Biochemist: The target is the energy transducer TonB from Pedobacter, possibly just one domain of it: MKYLIFALCFIGIILFKKDSEAQQAPCEKYYDKTMRSFVYTSVDEMPEYPGGYGNFSSFFATRVKYDTSNSETLQGKVTLVFIVDTLGNVRNAGIYKKLAKDNSRLEKEYLSVLTKTLKWKPGRCNGKKVPVRFIAPFLINLQK

The starting design is a 63-residue minibinder: QSLASIVAEKLGDYIDENPDNEAIKSLAFSYIKLFEDDEVDDEEAPAMRIQFESQVDDIKKSQ

Backbone model:
């Protein structure tokens, strides 16, 4: 009788955990006309930059040239959007919700530096390499 | 209250829970600002949250 009581408690825990995991997003995708392929917005394994995301962000910190000639501070934000393809290359880069003609000088500098970043480890869904839409927001607060 | 606003509030927990991790805090602030300033669609917000959480894990793994 002791083992039956423990078994019922154990079964209850398992069922409860299954219900709490139902919120995980599946592999979601859209058709990208420029890529002429499906591009994923939600994946099992995200693309990874060599040495981690901290290396990615610091690559910009060491290479972006800021114009502070007329200001004691520079404040801004830059939100990069790009696709990491199945080879780990950055494709179709831009600024989130902006047309290229509307890009600021700082945004153009970030996009330029992005072209010099290292190759990524590609993302995966169901064991298969897939192209992934990646969003990288940056807050900038520089002082002279 | 939009889904993006709800997600932004949850990202504040990462700042409070990681007081000594400047990389995680910086990333969380950047995402919070994105959600607050840009009109992130309710359809995009869950995917952006998943991406943020994955990058937090990647930062911790790399340190």
């Amino acid at each position: 009788m002791k083992y039956l009581i423990f078994a019922l408690c154990f079964i209850g825990i398992i069922l409860f955990k299954k219900d709490s995991e139902a919120q995980q997003a599946p592999c979601e995708k859209y058709y990208d006309k420029t890529m002429r392929s499906f591009v994923y917005t939600s994946v099992d394994e995200m693309p990874e930059y060599p040495g981690g995301y901290g290396n990615f962000s610091s690559f910009f910190a060491t290479r972006v040239k800021y114009d502070t000639s007329n200001s004691e501070t520079l404040q801004g934000k830059v939100t990069l959007v790009f696709i990491v393809d199945t080879l780990g290359n950055v494709r179709n880069a831009g600024i989130y919700k902006k047309l290229a003609k509307d890009n600021s000088r700082l945004e153009k500098e970030y996009l330029s530096v992005l072209t010099k970043t290292l190759k990524w480890k590609p993302g995966r869904c169901n064991g298969k390499k897939v192209p992934v839409r990646f969003i990288a927001p940056f807050l900038i607060n520089l002082q002279k | 209250q939009s889904l993006a606003s709800i997600v932004a509030e949850k990202l504040g927990d990462y700042i409070d829970e990681n007081p000594d991790n400047e990389a995680i805090k910086s990333l969380a602030f950047s995402y919070i600002k994105l959600f607050e300033d840009d009109e992130v669609d309710d359809e995009e917000a869950p995917a952006m949250r998943i991406q943020f959480e994955s990058q937090v894990d990647d930062i911790k793994k790399s340190q």

Where do they meet?

Structural biologist: Binder helices 2 and 3 cover a hydrophobic surface that includes target Tyr53, Tyr96, Ile135 and Pro137, bordered by charged residues. All structures and binding effects here are computed, not measured. Each variant is compared with the parent, the best design so far, and only improvements carry forward.

Biochemist: In helix 2, Ser30 touches target Pro137 and Phe138 and hydrogen-bonds to the Leu139 backbone, while Leu34 meets target Thr79, Tyr96 and Pro137. Would p.Ser30Gln with p.Leu34Ile bind any differently?

Structural biologist: Yes, more weakly, by prediction. Both keep most of their partners, but binder Val40 and Ile59 lose contact. The altered shapes may disturb how the helices sit.

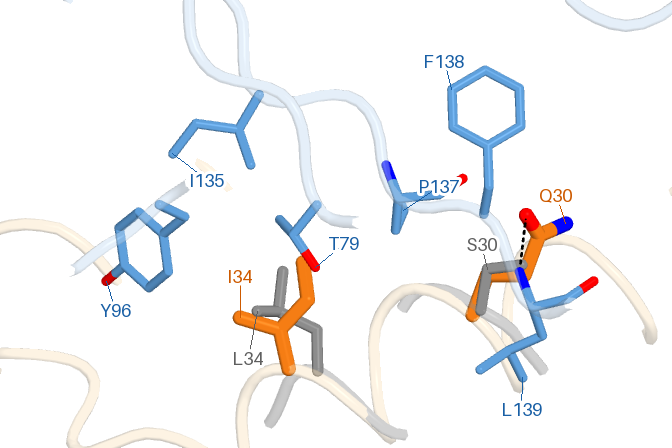
Mutations p.Ser30Gln and p.Leu34Ile near target Tyr96 and Pro137, with old side chains gray, new ones orange and target residues blue. The close-ups each come from a single predicted structure, whose polar contacts are dashed; a bond that most other predictions lack is treated as absent in the text.

Biochemist: Loop residue Val40 rests on target Tyr96, and Ile50 in helix 3 grazes target Ser42. What happens to affinity with p.Val40Ile and p.Ile50Ser?

Structural biologist: Predicted affinity holds steady. Ile40 keeps the same partner and Ser50 only brushes target Gln24, so little changes.

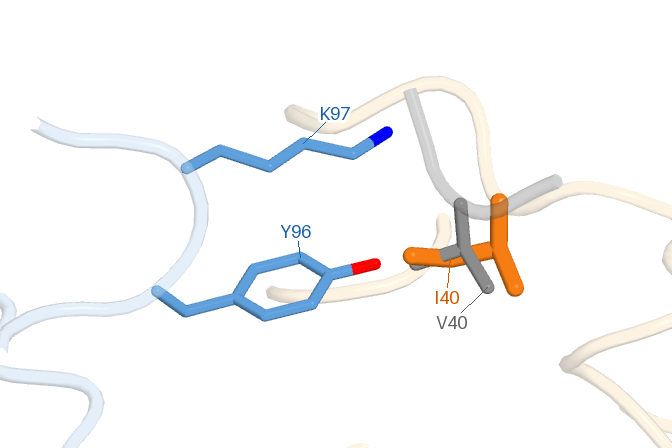
Mutation p.Val40Ile beside target Tyr96 and Lys97.

Biochemist: Glu44 in helix 3 pairs with target Arg133 and hydrogen-bonds to target Tyr96, which Leu34 also touches. Is p.Leu34Val with p.Glu44Leu better, worse or the same?

Structural biologist: Worse, in the prediction. Val34 keeps its partners, and Leu44 lies against target Tyr96 and Ile135. Losing glutamate's polar bonds may matter, though neither mutation is isolated.

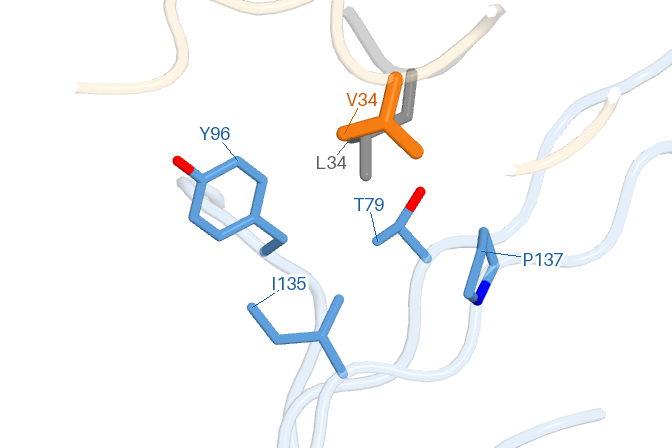
Mutation p.Leu34Val beside target Thr79, Tyr96 and Pro137.

Biochemist: Asp58 in helix 3 sits by target Glu48 and Gly52 and bonds to the Tyr53 backbone. Will p.Asp58Asn, with p.Glu44Arg at that salt bridge, engage the target more strongly?

Structural biologist: No, far less strongly by prediction, and no reliable binding arrangement emerges. Arg44 might repel target Arg133, which glutamate attracts.

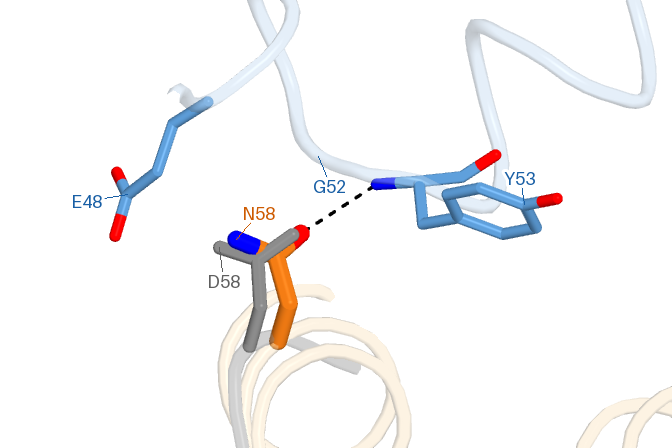
Mutation p.Asp58Asn with target Glu48, Gly52 and Tyr53.

Biochemist: Ser30 still bonds to target Leu139, and Ile50 skims target Ser42. Good or bad for binding: p.Ser30Gly with p.Ile50Ser?

Structural biologist: Good, as modelled, and this becomes the parent. Gly30 loses the hydrogen bond, and both new residues hardly reach the target, so contacts don't explain the gain. Ser50 also appears in the earlier neutral variant, which points tentatively to glycine.

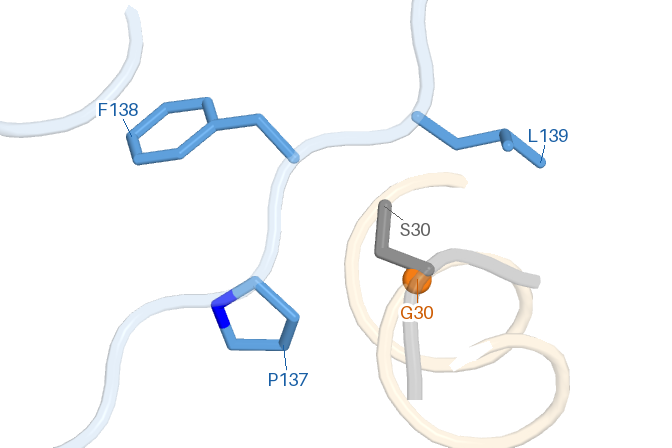
Mutation p.Ser30Gly beside target Pro137, Phe138 and Leu139.

Biochemist: Tyr31 in helix 2 bonds to the target's Ile135 backbone and rests on its Pro137. Ser62, ending helix 3, grazes target Gly51 and Gly52. Characterise p.Tyr31Val with p.Ser62Thr.

Structural biologist: Greatly impaired predicted binding. Thr62 settles against those glycines, but Val31 scarcely reaches the proline and the binder shifts. Valine lacks tyrosine's reach and hydroxyl, so an anchor is probably lost.

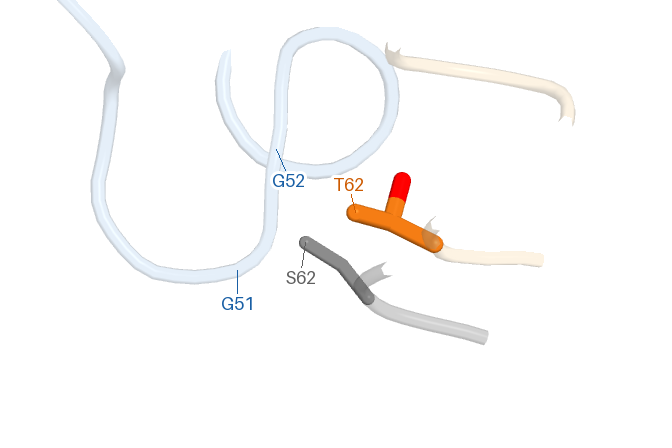
Mutation p.Ser62Thr beside target Gly51 and Gly52.

Biochemist: Leu34 now contacts target Thr79 and Tyr96, and Ser54 in helix 3 meets target Met46. Would p.Leu34Asn with p.Ser54Thr bind any differently?

Structural biologist: No, essentially no differently, as computed. Thr54 keeps its partner, while Asn34 hydrogen-bonds to target Thr79 and the Phe138 backbone. Binder Tyr31 loses its hydrogen bond and Asp37 its salt bridge, so gains and losses may cancel.

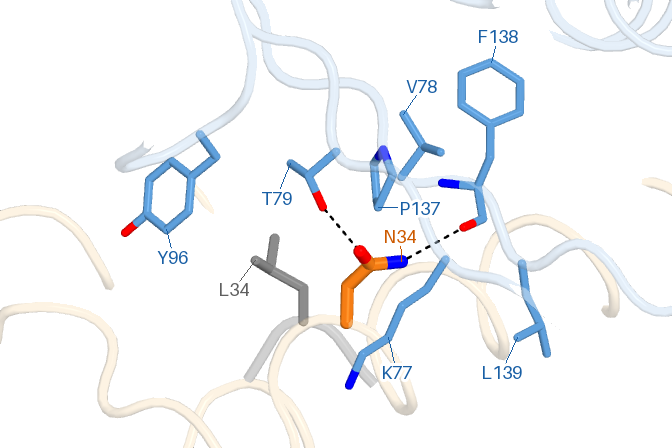
Mutation p.Leu34Asn among target Lys77, Thr79 and Phe138.

Biochemist: Lys10 in helix 1 has no steady target contact. Gln55 in helix 3 touches target Tyr53 and Phe134 and bonds to the Ile135 backbone. What happens to affinity with p.Lys10Glu and p.Gln55Pro?

Structural biologist: Predicted affinity falls sharply, leaving no dependable pose. Proline cannot replace glutamine's hydrogen bond and may distort the helix, though the charge reversal could contribute.

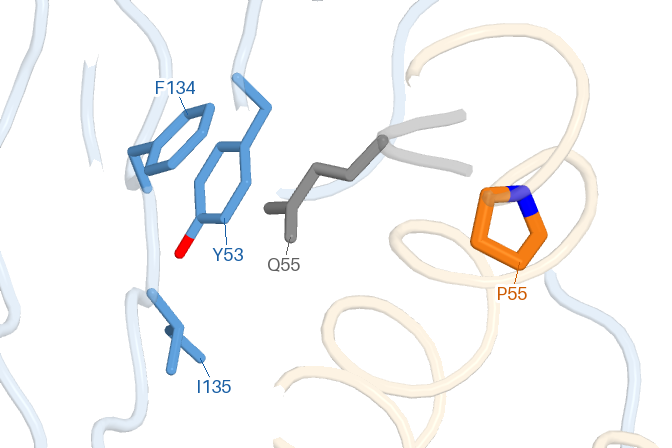
Mutation p.Gln55Pro laid onto the parent's pose, near target Tyr53, Phe134 and Ile135.

Biochemist: Lys33 in helix 2 touches target Leu139, and Ala47 in helix 3 touches target Gln24 and Thr41. Is p.Lys33Arg with p.Ala47Met better, worse or the same?

Structural biologist: The same, by prediction. Arg33 adds contact with target Lys77, and Met47 keeps alanine's partners. Both sites seem to have room for extra bulk.

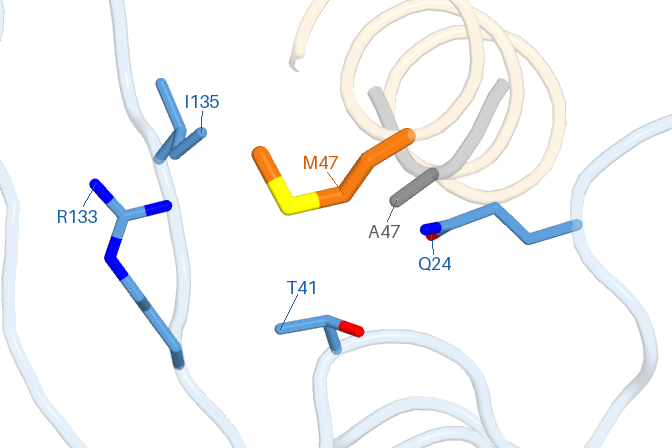
Mutation p.Ala47Met near target Gln24 and Thr41.

Biochemist: Gln51 in helix 3 touches target Met46 and bonds to the target backbone at Arg133 and Ile135. Gln55 and Asp58 also bond to target backbone, unlike Lys10. Will p.Lys10Gln, p.Gln51Thr, p.Gln55Leu and p.Asp58Ala strengthen binding?

Structural biologist: No, modelled binding is far weaker, with no trustworthy placement. Removing several hydrogen-bonding groups together plausibly unseats helix 3.

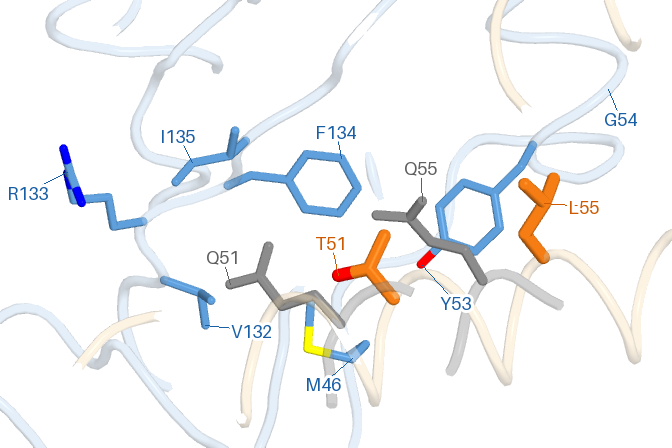
Mutations p.Gln51Thr and p.Gln55Leu near target Tyr53, Arg133 and Ile135.

Biochemist: Lys33 lies against target Leu139, and loop residue Glu39 bonds through its backbone to target Lys97. Good or bad: p.Lys33Ser with p.Glu39Gly?

Structural biologist: Good, by prediction, and both carry forward. Ser33 hydrogen-bonds to target Lys77, while Gly39 keeps the backbone bond, which needs no side chain. Less positive charge near that lysine, or a freer loop, could help.

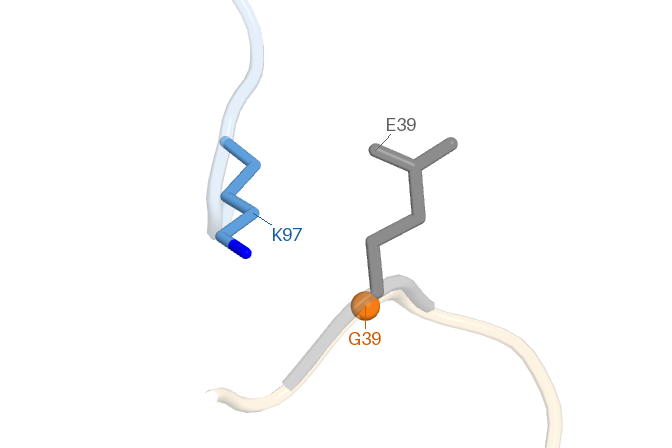
Mutation p.Glu39Gly beside target Lys97.

Biochemist: Target Glu48 lies close to the like-charged Asp58 and pairs with Lys61 in helix 3. Characterise p.Asp58Asn with p.Lys61Arg.

Structural biologist: Unchanged predicted binding. Asn58 keeps the bond to target Tyr53 and Arg61 the salt bridge, but binder Gln55 loses its hydrogen bond, perhaps offsetting the relieved repulsion. This makes Arg44 the likelier cause of the earlier loss involving Asn58.

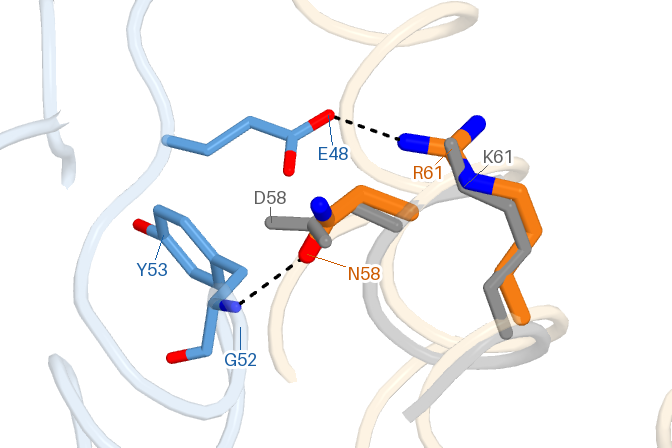
Mutations p.Asp58Asn and p.Lys61Arg near target Glu48 and Tyr53.

Biochemist: Tyr31 holds target Ile135 and Pro137, while Ser50 has no steady partner. What happens to affinity with p.Tyr31Arg and p.Ser50Ala?

Structural biologist: Computed affinity falls steeply, and the pose becomes uncertain. Flexible, charged arginine is probably a poor substitute for an aromatic ring on this hydrophobic patch.

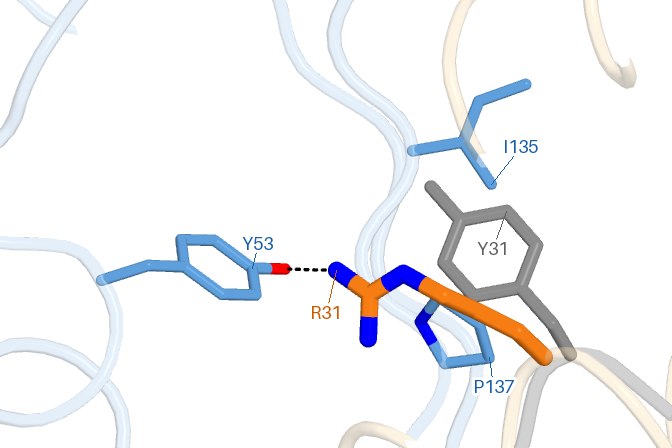
Mutation p.Tyr31Arg with target Tyr53, Ile135 and Pro137.

Biochemist: Ile6 in helix 1 and Arg49 in helix 3 lack steady target contacts. Gly30 skims target Pro137 and Leu139, and Lys61 pairs with target Glu48. How does a variant with p.Ile6Thr, p.Gly30Asp, p.Arg49Ile and p.Lys61Tyr compare with the parent?

Structural biologist: Far worse, as predicted. Asp30 bonds to the target's Leu139 backbone, but Thr6, Ile49 and Tyr61 have no lasting partners, and binder Gln51 and Gln55 lose hydrogen bonds. Placing charge against a hydrophobic surface and losing the salt bridge could both be costly.

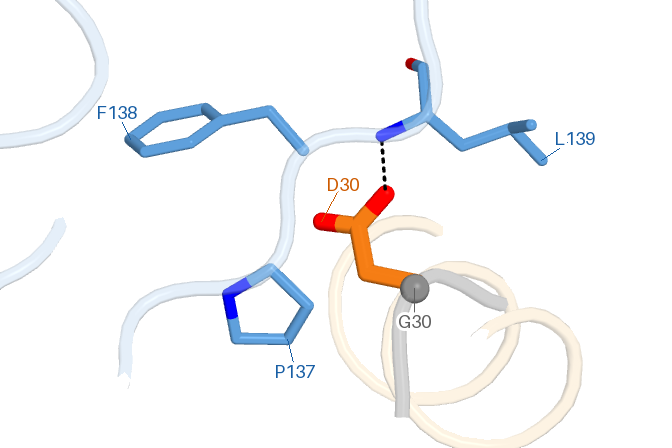
Mutation p.Gly30Asp beside target Pro137, Phe138 and Leu139.

Biochemist: Ala23 in helix 2 has no steady partner, Ala47 touches target Thr41, Ser54 touches target Met46, and Ser62 bonds to the target's Gly51 backbone. Will p.Ala23Leu, p.Ala47Val, p.Ser54Ala and p.Ser62Tyr let the binder engage more strongly?

Structural biologist: Yes, more strongly by prediction, making this the parent. Tyr62 hydrogen-bonds to target Glu48 and covers Gly51 and Gly52, whose lack of side chains may suit a flat ring. Val47 adds target Gln24, Ala54 keeps its partner, and Leu23 grazes target Gly54 and Ser57. No single mutation can be credited.

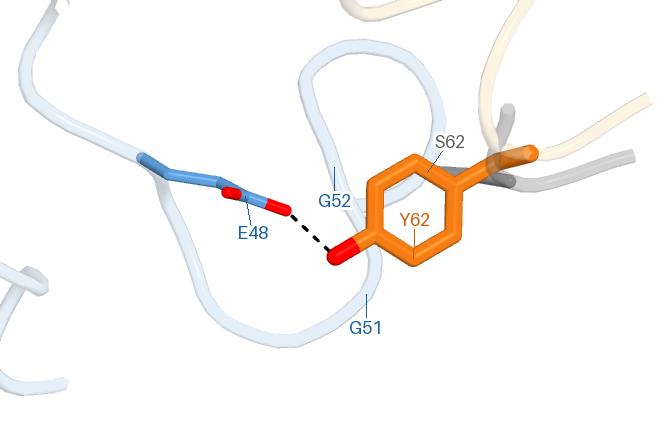
Mutation p.Ser62Tyr beside target Glu48, Gly51 and Gly52.

Biochemist: Arg49 now pairs with target Asp19 and touches target Gln23, while Lys10 still lacks a partner. Good or bad: p.Lys10Ser with p.Arg49Gly?

Structural biologist: Very bad in the prediction, with no credible pose. Glycine removes the salt bridge and may loosen helix 3. However, every variant changing Lys10 so far fares badly, so that residue may matter too.

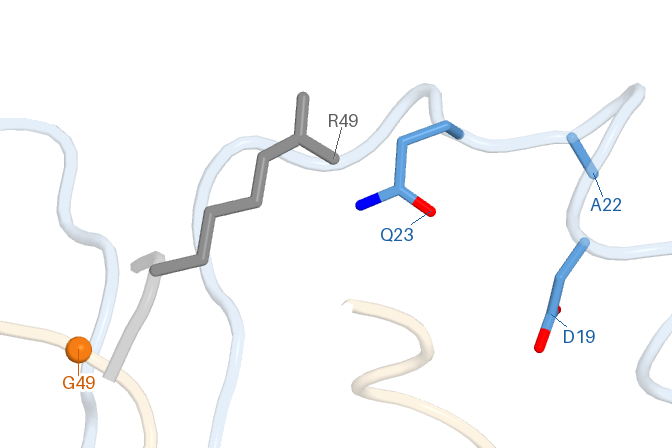
Mutation p.Arg49Gly with target Asp19, Ala22 and Gln23.

Biochemist: Asp37 in helix 2 pairs with target Lys77, and Tyr62 covers target Glu48 and the glycines. Characterise p.Asp37Trp with p.Tyr62Leu.

Structural biologist: Severely impaired binding, as modelled. Trp37 finds no stable contact, and Leu62 only brushes tyrosine's partners. Losing polar attachments at both ends of the site probably explains it.

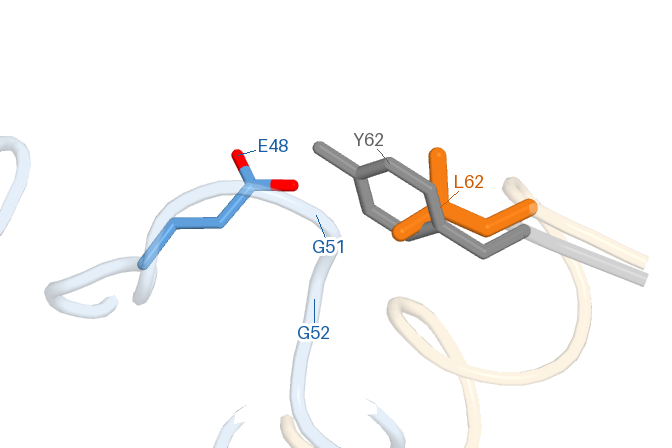
Mutation p.Tyr62Leu beside target Glu48, Gly51 and Gly52.

Biochemist: Phe29 in helix 2 grazes target Leu139, Leu34 meets target Thr79 and Tyr96, and Asp58 and Tyr62 hold the region around target Gly52. Would p.Phe29Ile, p.Leu34Ile, p.Asp58Val and p.Tyr62Ser change binding?

Structural biologist: Yes, it is predicted to weaken. Both isoleucines add packing, but Val58 loses the bond to target Tyr53 and Ser62 disengages. The losses on helix 3 seem to outweigh the gains.

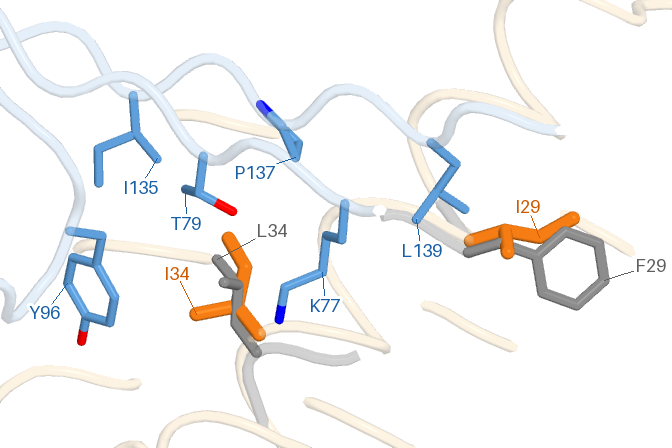
Mutations p.Phe29Ile and p.Leu34Ile near target Tyr96, Pro137 and Leu139.

Biochemist: Pro46 in helix 3 touches target Ala22, Gln23 and Gln24, and Gln51 bonds to the target backbone at Thr41, Arg133 and Ile135. What happens to affinity with p.Pro46Leu and p.Gln51Ile?

Structural biologist: Expected affinity holds steady. Leu46 keeps target Ala22 and Gln23, while Ile51 nestles against target Met46, Phe134 and Ile135. Hydrophobic packing may compensate for the missing hydrogen bonds.

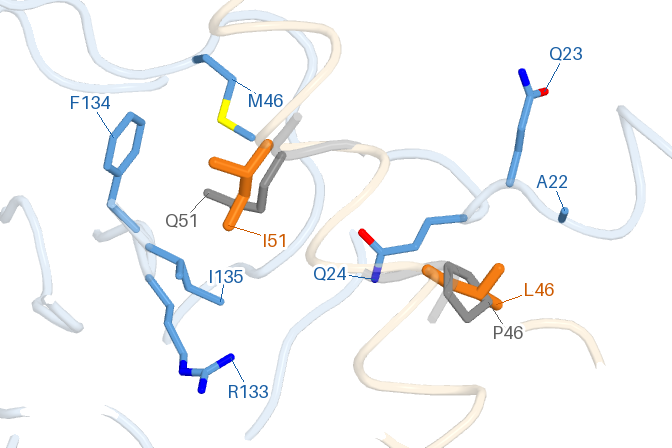
Mutations p.Pro46Leu and p.Gln51Ile near target Gln23, Met46 and Phe134.

Biochemist: Which design is best overall?

Structural biologist: The one carrying p.Ala23Leu, p.Ser30Gly, p.Lys33Ser, p.Glu39Gly, p.Ala47Val, p.Ile50Ser, p.Ser54Ala and p.Ser62Tyr. Its interface is confidently modelled, and its predicted binding is far better than the starting design's: QSLASIVAEKLGDYIDENPDNELIKSLAFGYISLFEDDGVDDEEAPVMRSQFEAQVDDIKKYQ

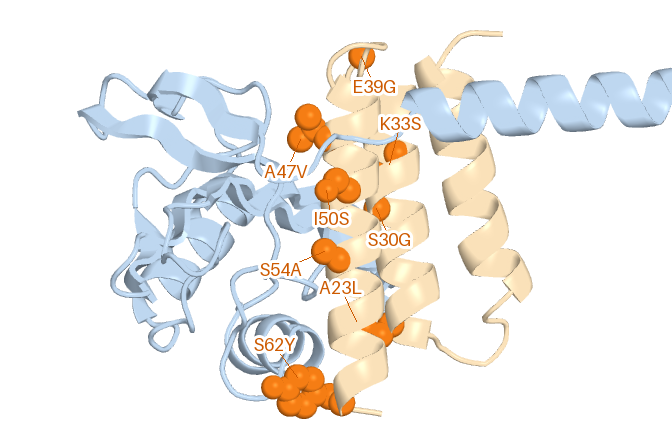
The final complex, with target pale blue, binder pale orange and side chains that differ from the start as orange spheres.

Biochemist: What does this target want from a binder?

Structural biologist: The mutations come in groups, so individual roles are inferred. The predictions favor aromatic residues that also hydrogen-bond: Tyr31 against target Ile135 and Pro137, and Tyr62 against target Glu48 and the nearby glycines. Binder Leu27, Leu34 and Met48 supply hydrophobic packing, while Gln51, Gln55 and Asp58 bond to target backbone. Asparagine at 34 or 58 and isoleucine at 51 appear tolerable.

They also favor complementary charges around the edge: binder Asp37, Asp38 and Glu44 facing target Lys77 and Lys97, Arg49 facing target Asp19, and a positive residue at 61 facing target Glu48. Small residues suit binder positions 30, 33 and 39. The predictions argue against replacing either tyrosine, putting glutamine or aspartate at 30, removing those charge pairs, stripping several backbone bonds at once, or placing proline or glycine in the middle of helix 3.